A tryptophan on a helix, with a phenylalanine on a nearby strand, marks the site where a 123-residue nanobody meets its target, an ABM domain-containing protein from Terriglobales. Every structure and binding outcome here comes from computation, and none has been measured.

Target sequence: MFVLHVELKVKTGLQQALENTYREVFVPAISPQPGFQSANLLRPVEDGADYRLTLVFDNQSLQQAWVATDVHQQVWPQVESQCVGFSAIGYNTV

Starting nanobody: QVQLVESGGGLVQAGGSLRLSCAASGRTSSIEQTGWFRQAPGKERESVAAIIFIDDLTHYADSVKGRFTISRDNSKNTVYLQMNSLKPEDTAVYYCAAYSSDSPPRGIKFDYWGQGTQVTVSS

Predicted complex (target, then binder):
């Protein structure tokens, strides 16, 4: 499987808005995508730490196909607009 | 740094064909996916086609399936969009965009965009 870890630096005061956007907009958009397996949004236990979005796809090509979809073009900006920055690292399971 | 330049746009009659080119320069070895997008006046930009370099997997918008074909020539760092059976509804500015492994932070979106090329399909 391919796993993407996205670190989200959330704008001050927008933590609940990010969680709502994840549940109401992002999850419905990604859930039916070919090769999608799971998504988790992790809230940090420590104040001031970043959120993490964990995405699992059957393979990297299907994750990249998701990035190219119209629905991704529509929903990812809504997540991004609630952050001051983000980064991502991909992994393959062994 | 990756730079993308589109070419091949123009005016064509309905039922005609055009071939768009997306020439990449700079750190082209870091490109993992190239996509074609389009935007008509007063509409939001939409995905048209993409090619994933890992396995040459292609995908297309439903509105262009069977009419458009994306392909690449790695020796020329160029991705093509062959557009057949063109319709007035295909009229738009067409952009190519690249998904790259070298963008810090490593993005989950297309980070590099061309300037666009106009395609006009007359009825």
């Amino acid at each position: 499987m391919f796993v993407l870890h996205v670190e989200l630096k959330v704008k001050t005061g927008l933590q609940q808005a990010l969680e709502n956007t994840y549940r109401e907009v992002f999850v419905p958009a990604i859930s039916p995508q070919p090769g999608f397996q799971s998504a988790n949004l992790l809230r940090p236990v420590e104040d001031g730490a970043d959120y993490r979005l964990t995405l699992v796809f059957d393979n990297q090509s299907l994750q990249q196909a998701w990035v190219a979809t119209d629905v991704h073009q529509q929903v990812w900006p809504q997540v991004e607009s609630q952050c001051v920055g983000f980064s991502a690292i991909g992994y393959n399971t062994v | 740094q990756v730079q993308l330049v589109e070419s091949g746009g123009g005016l064509v009659q309905a039922g005609g064909s055009l071939r768009l080119s997306c020439a990449a320069s700079g750190r082209t070895s870091s490109i993992e996916q190239t996509g074609w997008f389009r935007q008509a006046p007063g509409k939001e930009r939409e995905s048209v086609a993409a090619i994933i370099f890992i396995d040459d997997l292609t995908h297309y918008a439903d509105s262009v399936k069977g009419r458009f074909t994306i392909s690449r020539d790695n020796s020329k760092n160029t991705v093509y969009l062959q557009m057949n059976s063109l319709k007035p509804e295909d009229t738009a500015v067409y952009y190519c965009a690249a998904y790259s492994s070298d963008s810090p932070p490593r993005g989950i979106k297309f980070d590099y965009w061309g300037q666009g090329t106009q395609v006009t399909v007359s009825s």

Numbering runs sequentially along each chain, not by an antibody scheme. The binder's CDR1 and CDR2 loops lie along the target helix from Gln60 to Ala68, while CDR3 reaches the target's Trp76 and Phe86. Every swap is made in the binder, on the running best, which at first is the starting nanobody.

## Positions 33 and 109

How would binding shift with asparagine in place of Gln33 and tyrosine in place of Lys109? It is predicted to weaken sharply. The variant has no reliable pose, so its contacts are unknown. Gln33 in CDR1 hydrogen-bonds to the backbone of the target's Gln64, which shorter asparagine may not reach. Lys109 in CDR3 forms a salt bridge with the target's Glu80, which uncharged tyrosine cannot make.

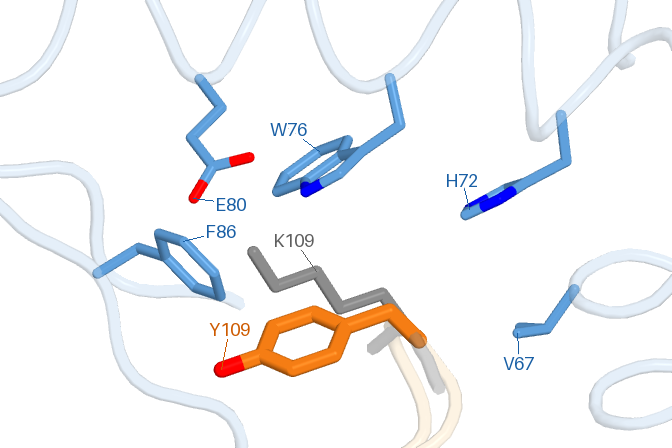
Tyrosine in place of Lys109 near Trp76, Glu80 and Phe86, with the old side chain gray, the new one orange and the target's residues blue. Here and below, any dashes link polar atoms that lie close in one sampled model; the text goes by what most predictions agree on, which may be fewer bonds.

## Positions 33 and 105

Is histidine in place of Gln33, with phenylalanine in place of Pro105, an upgrade over the running best? No, it's a predicted downgrade. His33 still hydrogen-bonds to the target's Gln64, but no longer to its backbone. In CDR3, Phe105 keeps proline's contact with the target's Phe86 and loses Ser87. Either change could outweigh the contacts gained elsewhere.

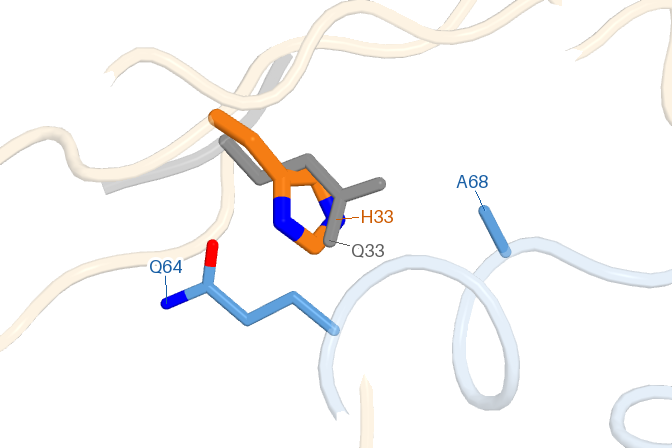
Histidine in place of Gln33, with the target's Gln64 and Ala68.

## Positions 54 and 99

What's the verdict on threonine in place of Ile54 and histidine in place of Tyr99? Unfavourable, with weaker binding expected. In CDR2, position 54 trades packing on the target's Gln60 for a hydrogen bond to Ser61. In CDR3, Tyr99 rests on the target's Val67, whereas His99 only grazes Gln64. The new bond probably cannot repay the lost nonpolar contact.

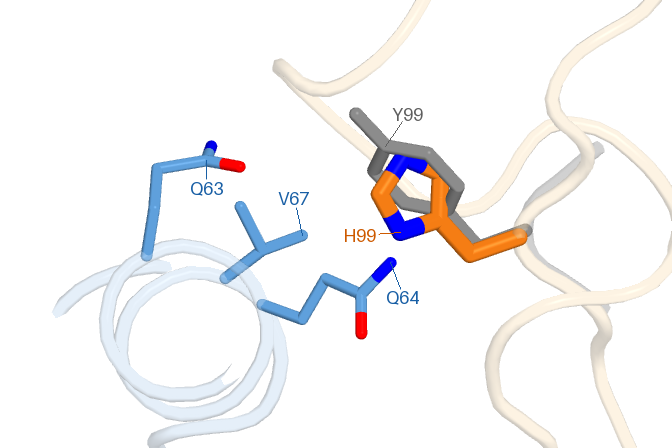
Histidine in place of Tyr99, with the target's Gln63, Gln64 and Val67.

## Positions 52 and 57

What happens with valine in place of Ile52 and tyrosine in place of Leu57? Predicted binding strengthens, and this variant becomes the running best. Both positions are in CDR2. Val52 stays against the target's Ser61 and Gln64 but lets go of Ala65. Where leucine touches only Ser61, Tyr57 also covers Leu62 and Ala65. The ring's broader coverage is a plausible cause, though the swaps cannot be judged separately.

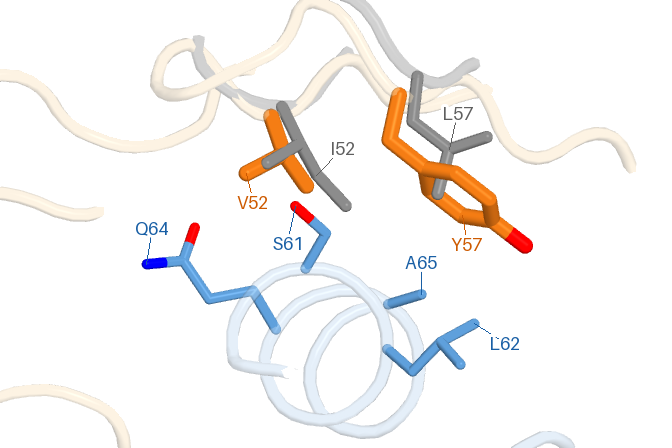
Valine in place of Ile52 and tyrosine in place of Leu57, with the target's Ser61, Leu62, Gln64 and Ala65.

## Positions 33 and 52

Do serine in place of Gln33 and arginine in place of Val52 make an upgrade? No, the prediction is a steep downgrade. The variant cannot be placed on the target with confidence. Serine may be too short to reach the target's Gln64, and arginine puts a long, charged side chain where compact valine fits against Ser61 and Gln64.

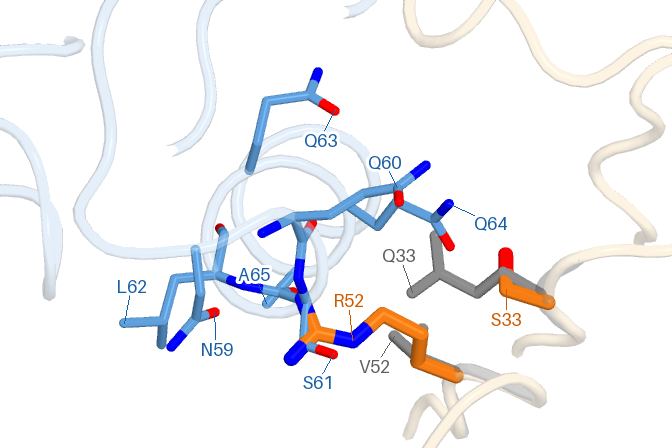
Arginine in place of Val52 and serine in place of Gln33, laid onto the earlier design's pose beside the target's Ser61, Gln64 and Ala65.

## Positions 52 and 108

How do asparagine in place of Val52 and valine in place of Ile108 fare? Predicted binding is about the same, so neither is kept. Asn52 preserves valine's packing and adds a hydrogen bond to the target's Ser61. In CDR3, Val108 loses the target's Val6 and Ala88 but holds Trp76, Phe86 and a backbone hydrogen bond to His72. Both swaps may be mild, or they may cancel.

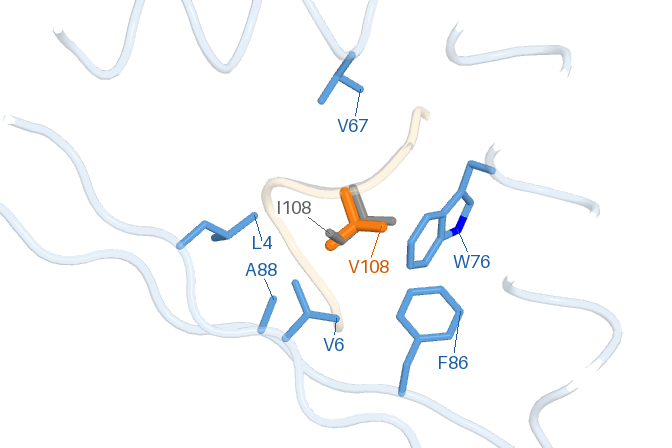
Valine in place of Ile108, with the target's Val6, Trp76, Phe86 and Ala88.

## Positions 105 and 107

How would binding respond to glutamine in place of both Pro105 and Gly107? It would probably not shift, and the running best stands. Gln105 touches the target's Phe86 but not Ser87. Gln107 keeps glycine's backbone hydrogen bond to the target's Gln63 and adds packing on Leu4. This part of CDR3 seems to have room for larger side chains without rewarding them.

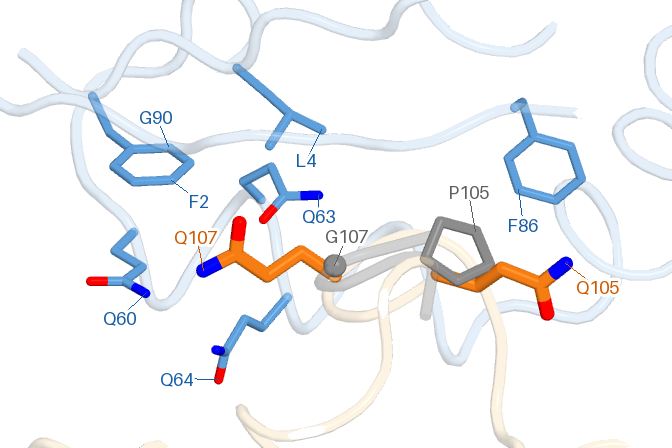
Glutamine in place of Gly107 and Pro105, with the target's Leu4, Gln63 and Phe86.

## Positions 33 and 105 again

Is methionine in place of Gln33, with alanine in place of Pro105, an upgrade? Yes, it's a predicted upgrade, and both swaps carry forward. Met33 gives up the hydrogen bond to the backbone of the target's Gln64 and instead lies across Gln64 and Ala68. A flexible, nonpolar chain plausibly suits the alanine's exposed methyl group. Ala105 keeps only the target's Phe86, and its share of the gain is unknown.

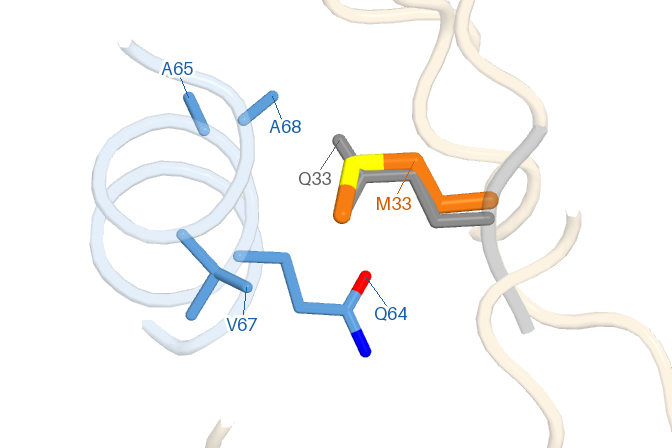
Methionine in place of Gln33, with the target's Gln64, Val67 and Ala68.

## Positions 50 and 99

What's the verdict on glutamate in place of Ala50 and lysine in place of Tyr99? Strongly unfavourable, with far weaker binding predicted. No trustworthy pose emerges. In the running best, Ala50 in CDR2 just brushes the target's Ala68, and Tyr99 rests on Gln64 and Val67. Both swaps bring charge to an uncharged helix face, where shedding water is likely to be costly.

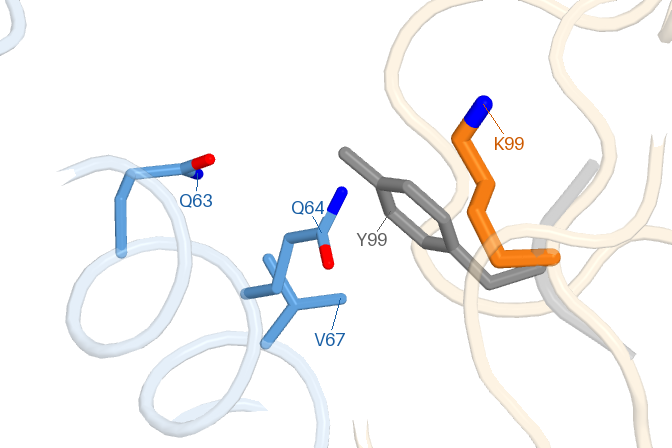
Lysine in place of Tyr99, laid onto the earlier design's pose beside the target's Gln63, Gln64 and Val67.

## Positions 33 and 110

Which way would binding move with glutamine in place of Met33 and methionine in place of Phe110? It would likely weaken. Gln33 recovers its hydrogen bond to the backbone of the target's Gln64 but loses Ala68. In CDR3, Met110 touches the target's Val67 and Ala68, just as phenylalanine does. Despite extra packing elsewhere, the result fits a preference for methionine at 33, though losing the ring at 110 may also matter.

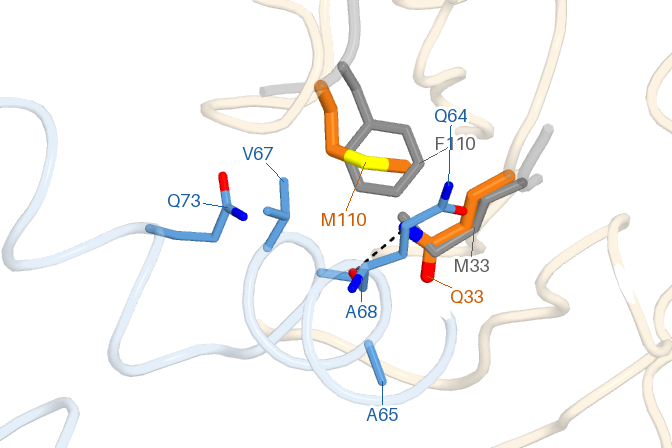
Glutamine in place of Met33 and methionine in place of Phe110, with the target's Gln64, Val67 and Ala68.

## Positions 33 and 54

Do threonine in place of Met33 and asparagine in place of Ile54 improve on the running best? No, they are a computed downgrade. Thr33 hydrogen-bonds to the target's Gln64 but loses methionine's packing there and on Ala68. Position 54 sits only lightly against the target's Ser61 before and after, so the lost packing at 33 looks the likelier cause.

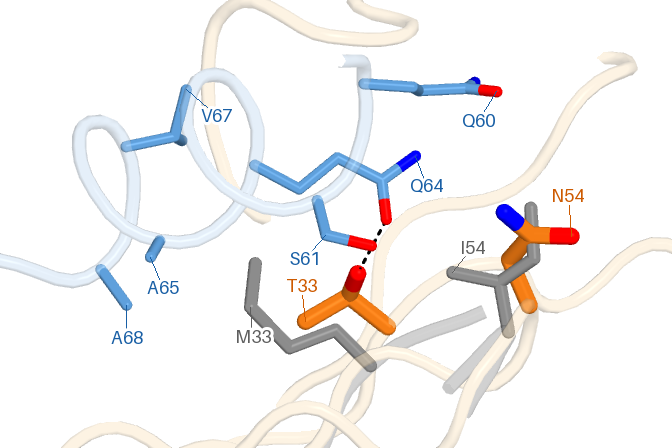
Threonine in place of Met33 and asparagine in place of Ile54, with the target's Ser61, Gln64 and Ala68.

## Positions 57 and 109

What should we make of leucine in place of Tyr57 and proline in place of Lys109? The pair is very unfavourable, with a large predicted loss of binding. Leu57 touches the target's Ser61 and Leu62 but misses Ala65. Pro109 trades the salt bridge with the target's Glu80 for packing on Phe86, and the neighbouring binder residue, Ile108, loses its backbone hydrogen bond to His72. Proline's rigid ring may distort CDR3.

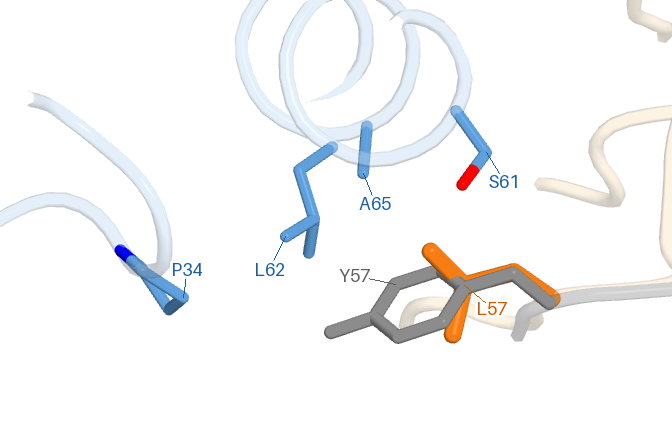
Leucine in place of Tyr57, with the target's Ser61, Leu62 and Ala65.

## Positions 108 and 109

How would binding shift with methionine in place of Ile108 and valine in place of Lys109? It would probably stay level, so neither swap is adopted. Met108 keeps the target's Trp76 and Phe86 and reaches Val6, but loses Ala88 and the bond to His72. Val109 makes only glancing contacts and no salt bridge. Apparently neither polar link is indispensable, so their loss alone is unlikely to explain the earlier declines.

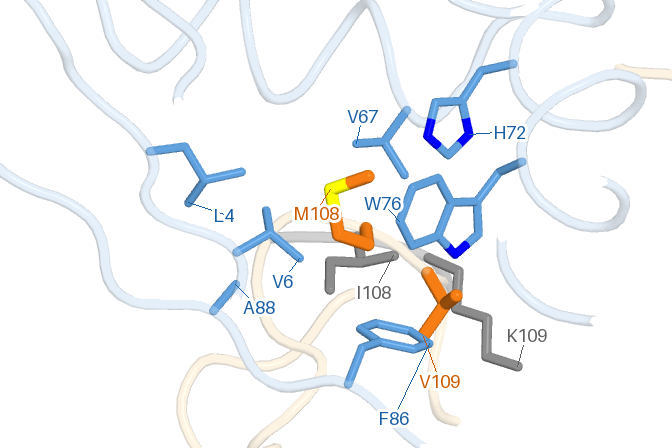
Methionine in place of Ile108 and valine in place of Lys109, with the target's Val6, His72, Trp76 and Phe86.

## Positions 32 and 52

Is threonine in place of Glu32, with leucine in place of Val52, an upgrade? No, it's a large predicted downgrade. In CDR1, the shorter Thr32 loses glutamate's hydrogen bond to the target's Gln64. Leu52 touches the same residues as valine, yet the binder's Tyr57, His59 and Tyr99 slip off the target's Leu62, Ala68 and Val67 respectively. The lost bond or leucine's different shape may unsettle the fit along the helix.

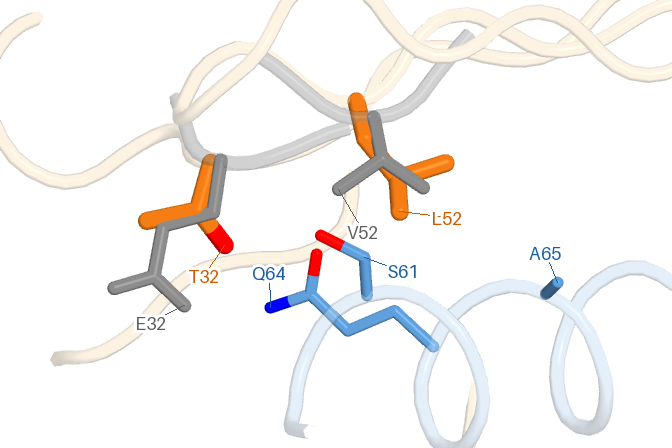
Leucine in place of Val52 and threonine in place of Glu32, with the target's Ser61, Gln64 and Ala65.

## Positions 99 and 111

What's the verdict on leucine in place of Tyr99 and serine in place of Asp111? Favourable: predicted binding improves, and this variant becomes the running best. Leu99 leaves the target's Gln64 but stays on Val67, a natural hydrophobic partner. Position 111 in CDR3 has no lasting target contact in either form. The binder's Pro104 gains packing on the target's Ser87 and a backbone hydrogen bond with Ala88, so either swap may help the loop settle.

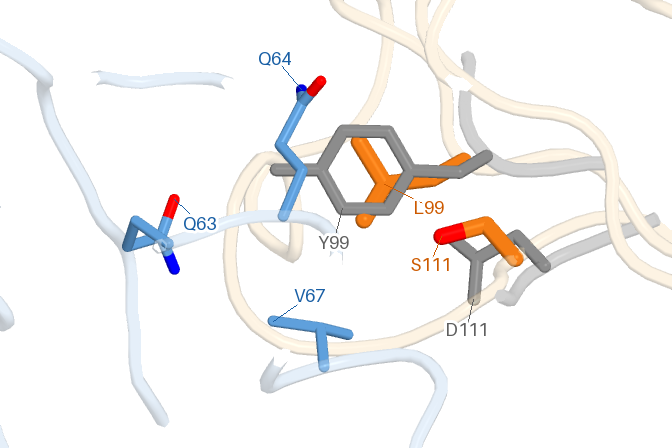
Leucine in place of Tyr99 and serine in place of Asp111, with the target's Gln63, Gln64 and Val67.

## Positions 52 and 57 again

What would histidine in place of Val52 and lysine in place of Tyr57 do to binding? They would likely weaken it greatly. His52 hydrogen-bonds to the target's Gln64 and touches Ala65 but leaves Ser61. Lys57 finds no stable partner, abandoning tyrosine's hold on Ser61, Leu62 and Ala65. The binder's Glu32 also loses its bond to Gln64, perhaps displaced by the histidine ring.

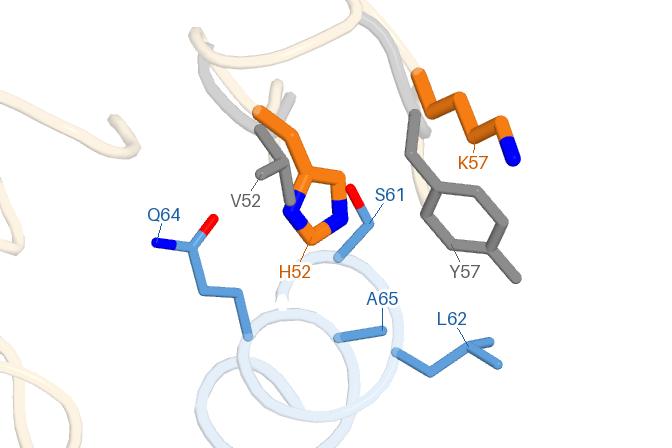
Histidine in place of Val52 and lysine in place of Tyr57, with the target's Ser61, Leu62, Gln64 and Ala65.

## The same CDR2 pair

Is tryptophan in place of both Val52 and Tyr57 an upgrade? No, it's a severe downgrade in the model. Trp52 adds the target's Gln60 to valine's contacts, while Trp57 keeps Ser61 and Ala65 but misses Leu62. The binder's Ile54 comes off Gln60, and its Glu32 loses the bond to Gln64. Two bulky rings probably crowd out their neighbours.

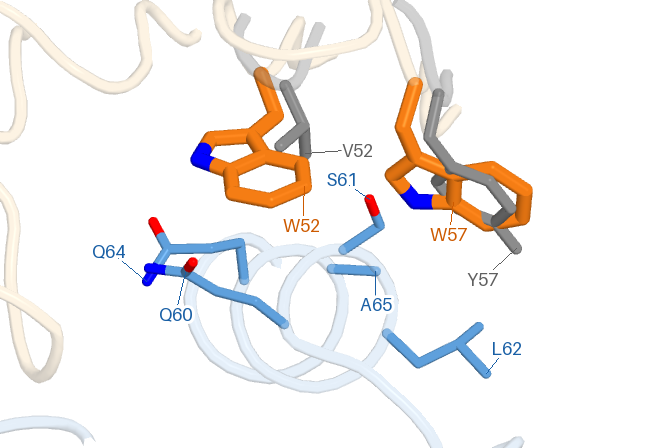
Tryptophan in place of Val52 and Tyr57, with the target's Gln60, Ser61, Leu62, Gln64 and Ala65.

## Positions 106 and 108

Where do lysine in place of Arg106 and valine in place of Ile108 leave the design? The verdict is neutral, with predicted binding essentially unchanged, and neither is kept. Position 106 in CDR3 stays positively charged and only skims the target near Ala88. Val108 loses the target's Ala88 but retains Val6, Trp76, Phe86 and the bond to His72, which seems to be enough.

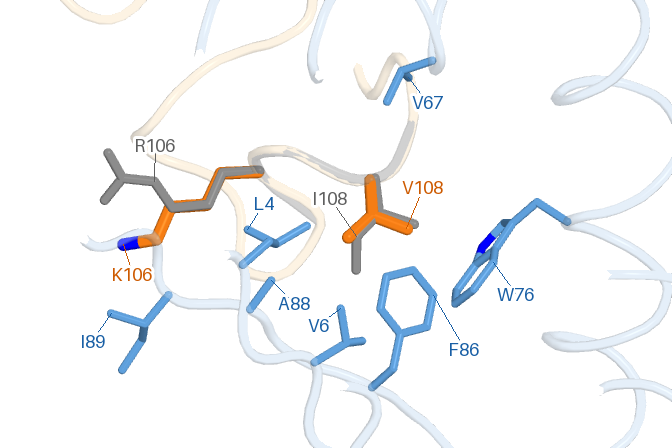
Valine in place of Ile108 and lysine in place of Arg106, with the target's Val6, Trp76, Phe86 and Ala88.

## What this target wants

The best design overall carries Met33, Val52, Tyr57, Leu99, Ala105 and Ser111. Its interface is modelled with confidence, and it is predicted to bind far better than the starting nanobody.

Final sequence: QVQLVESGGGLVQAGGSLRLSCAASGRTSSIEMTGWFRQAPGKERESVAAIVFIDDYTHYADSVKGRFTISRDNSKNTVYLQMNSLKPEDTAVYYCAALSSDSPARGIKFSYWGQGTQVTVSS

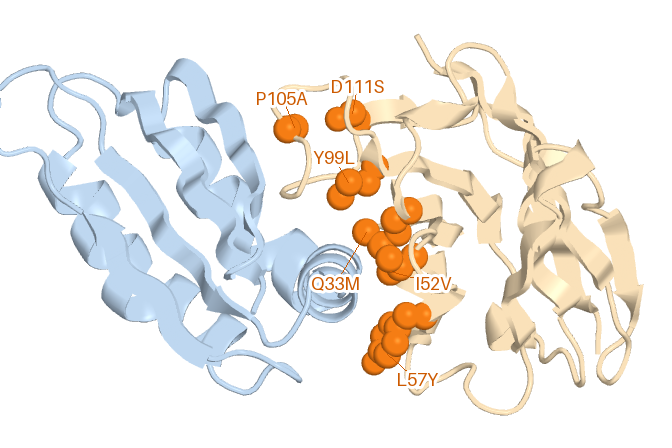
The whole final complex, with the target pale blue, the binder pale orange and the side chains that differ from the start as orange spheres.

Because the swaps come in pairs, preferences at single positions remain inferences. Along the target's helix, the predictions favour well-fitted, largely nonpolar contact: methionine at binder position 33 over Gln64 and Ala68, tyrosine at 57 across Ser61, Leu62 and Ala65, and leucine at 99 on Val67. Position 52 appears to need a compact side chain such as valine or asparagine. The favoured designs also keep Glu32 bonded to the target's Gln64, along with the binder's Ile54 and Phe110.

At the target's Trp76 and Phe86, the predictions favour a hydrophobic side chain at binder position 108, where isoleucine, valine and methionine all appear to serve. Alanine suffices at 105. Lys109 pairs with the target's Glu80, although valine is tolerated there alongside Met108.

The predictions argue against bulky residues at 52, new charges at 50, 52, 57 or 99, and proline or tyrosine at 109. They also discourage giving up nonpolar packing on the helix in exchange for a hydrogen bond.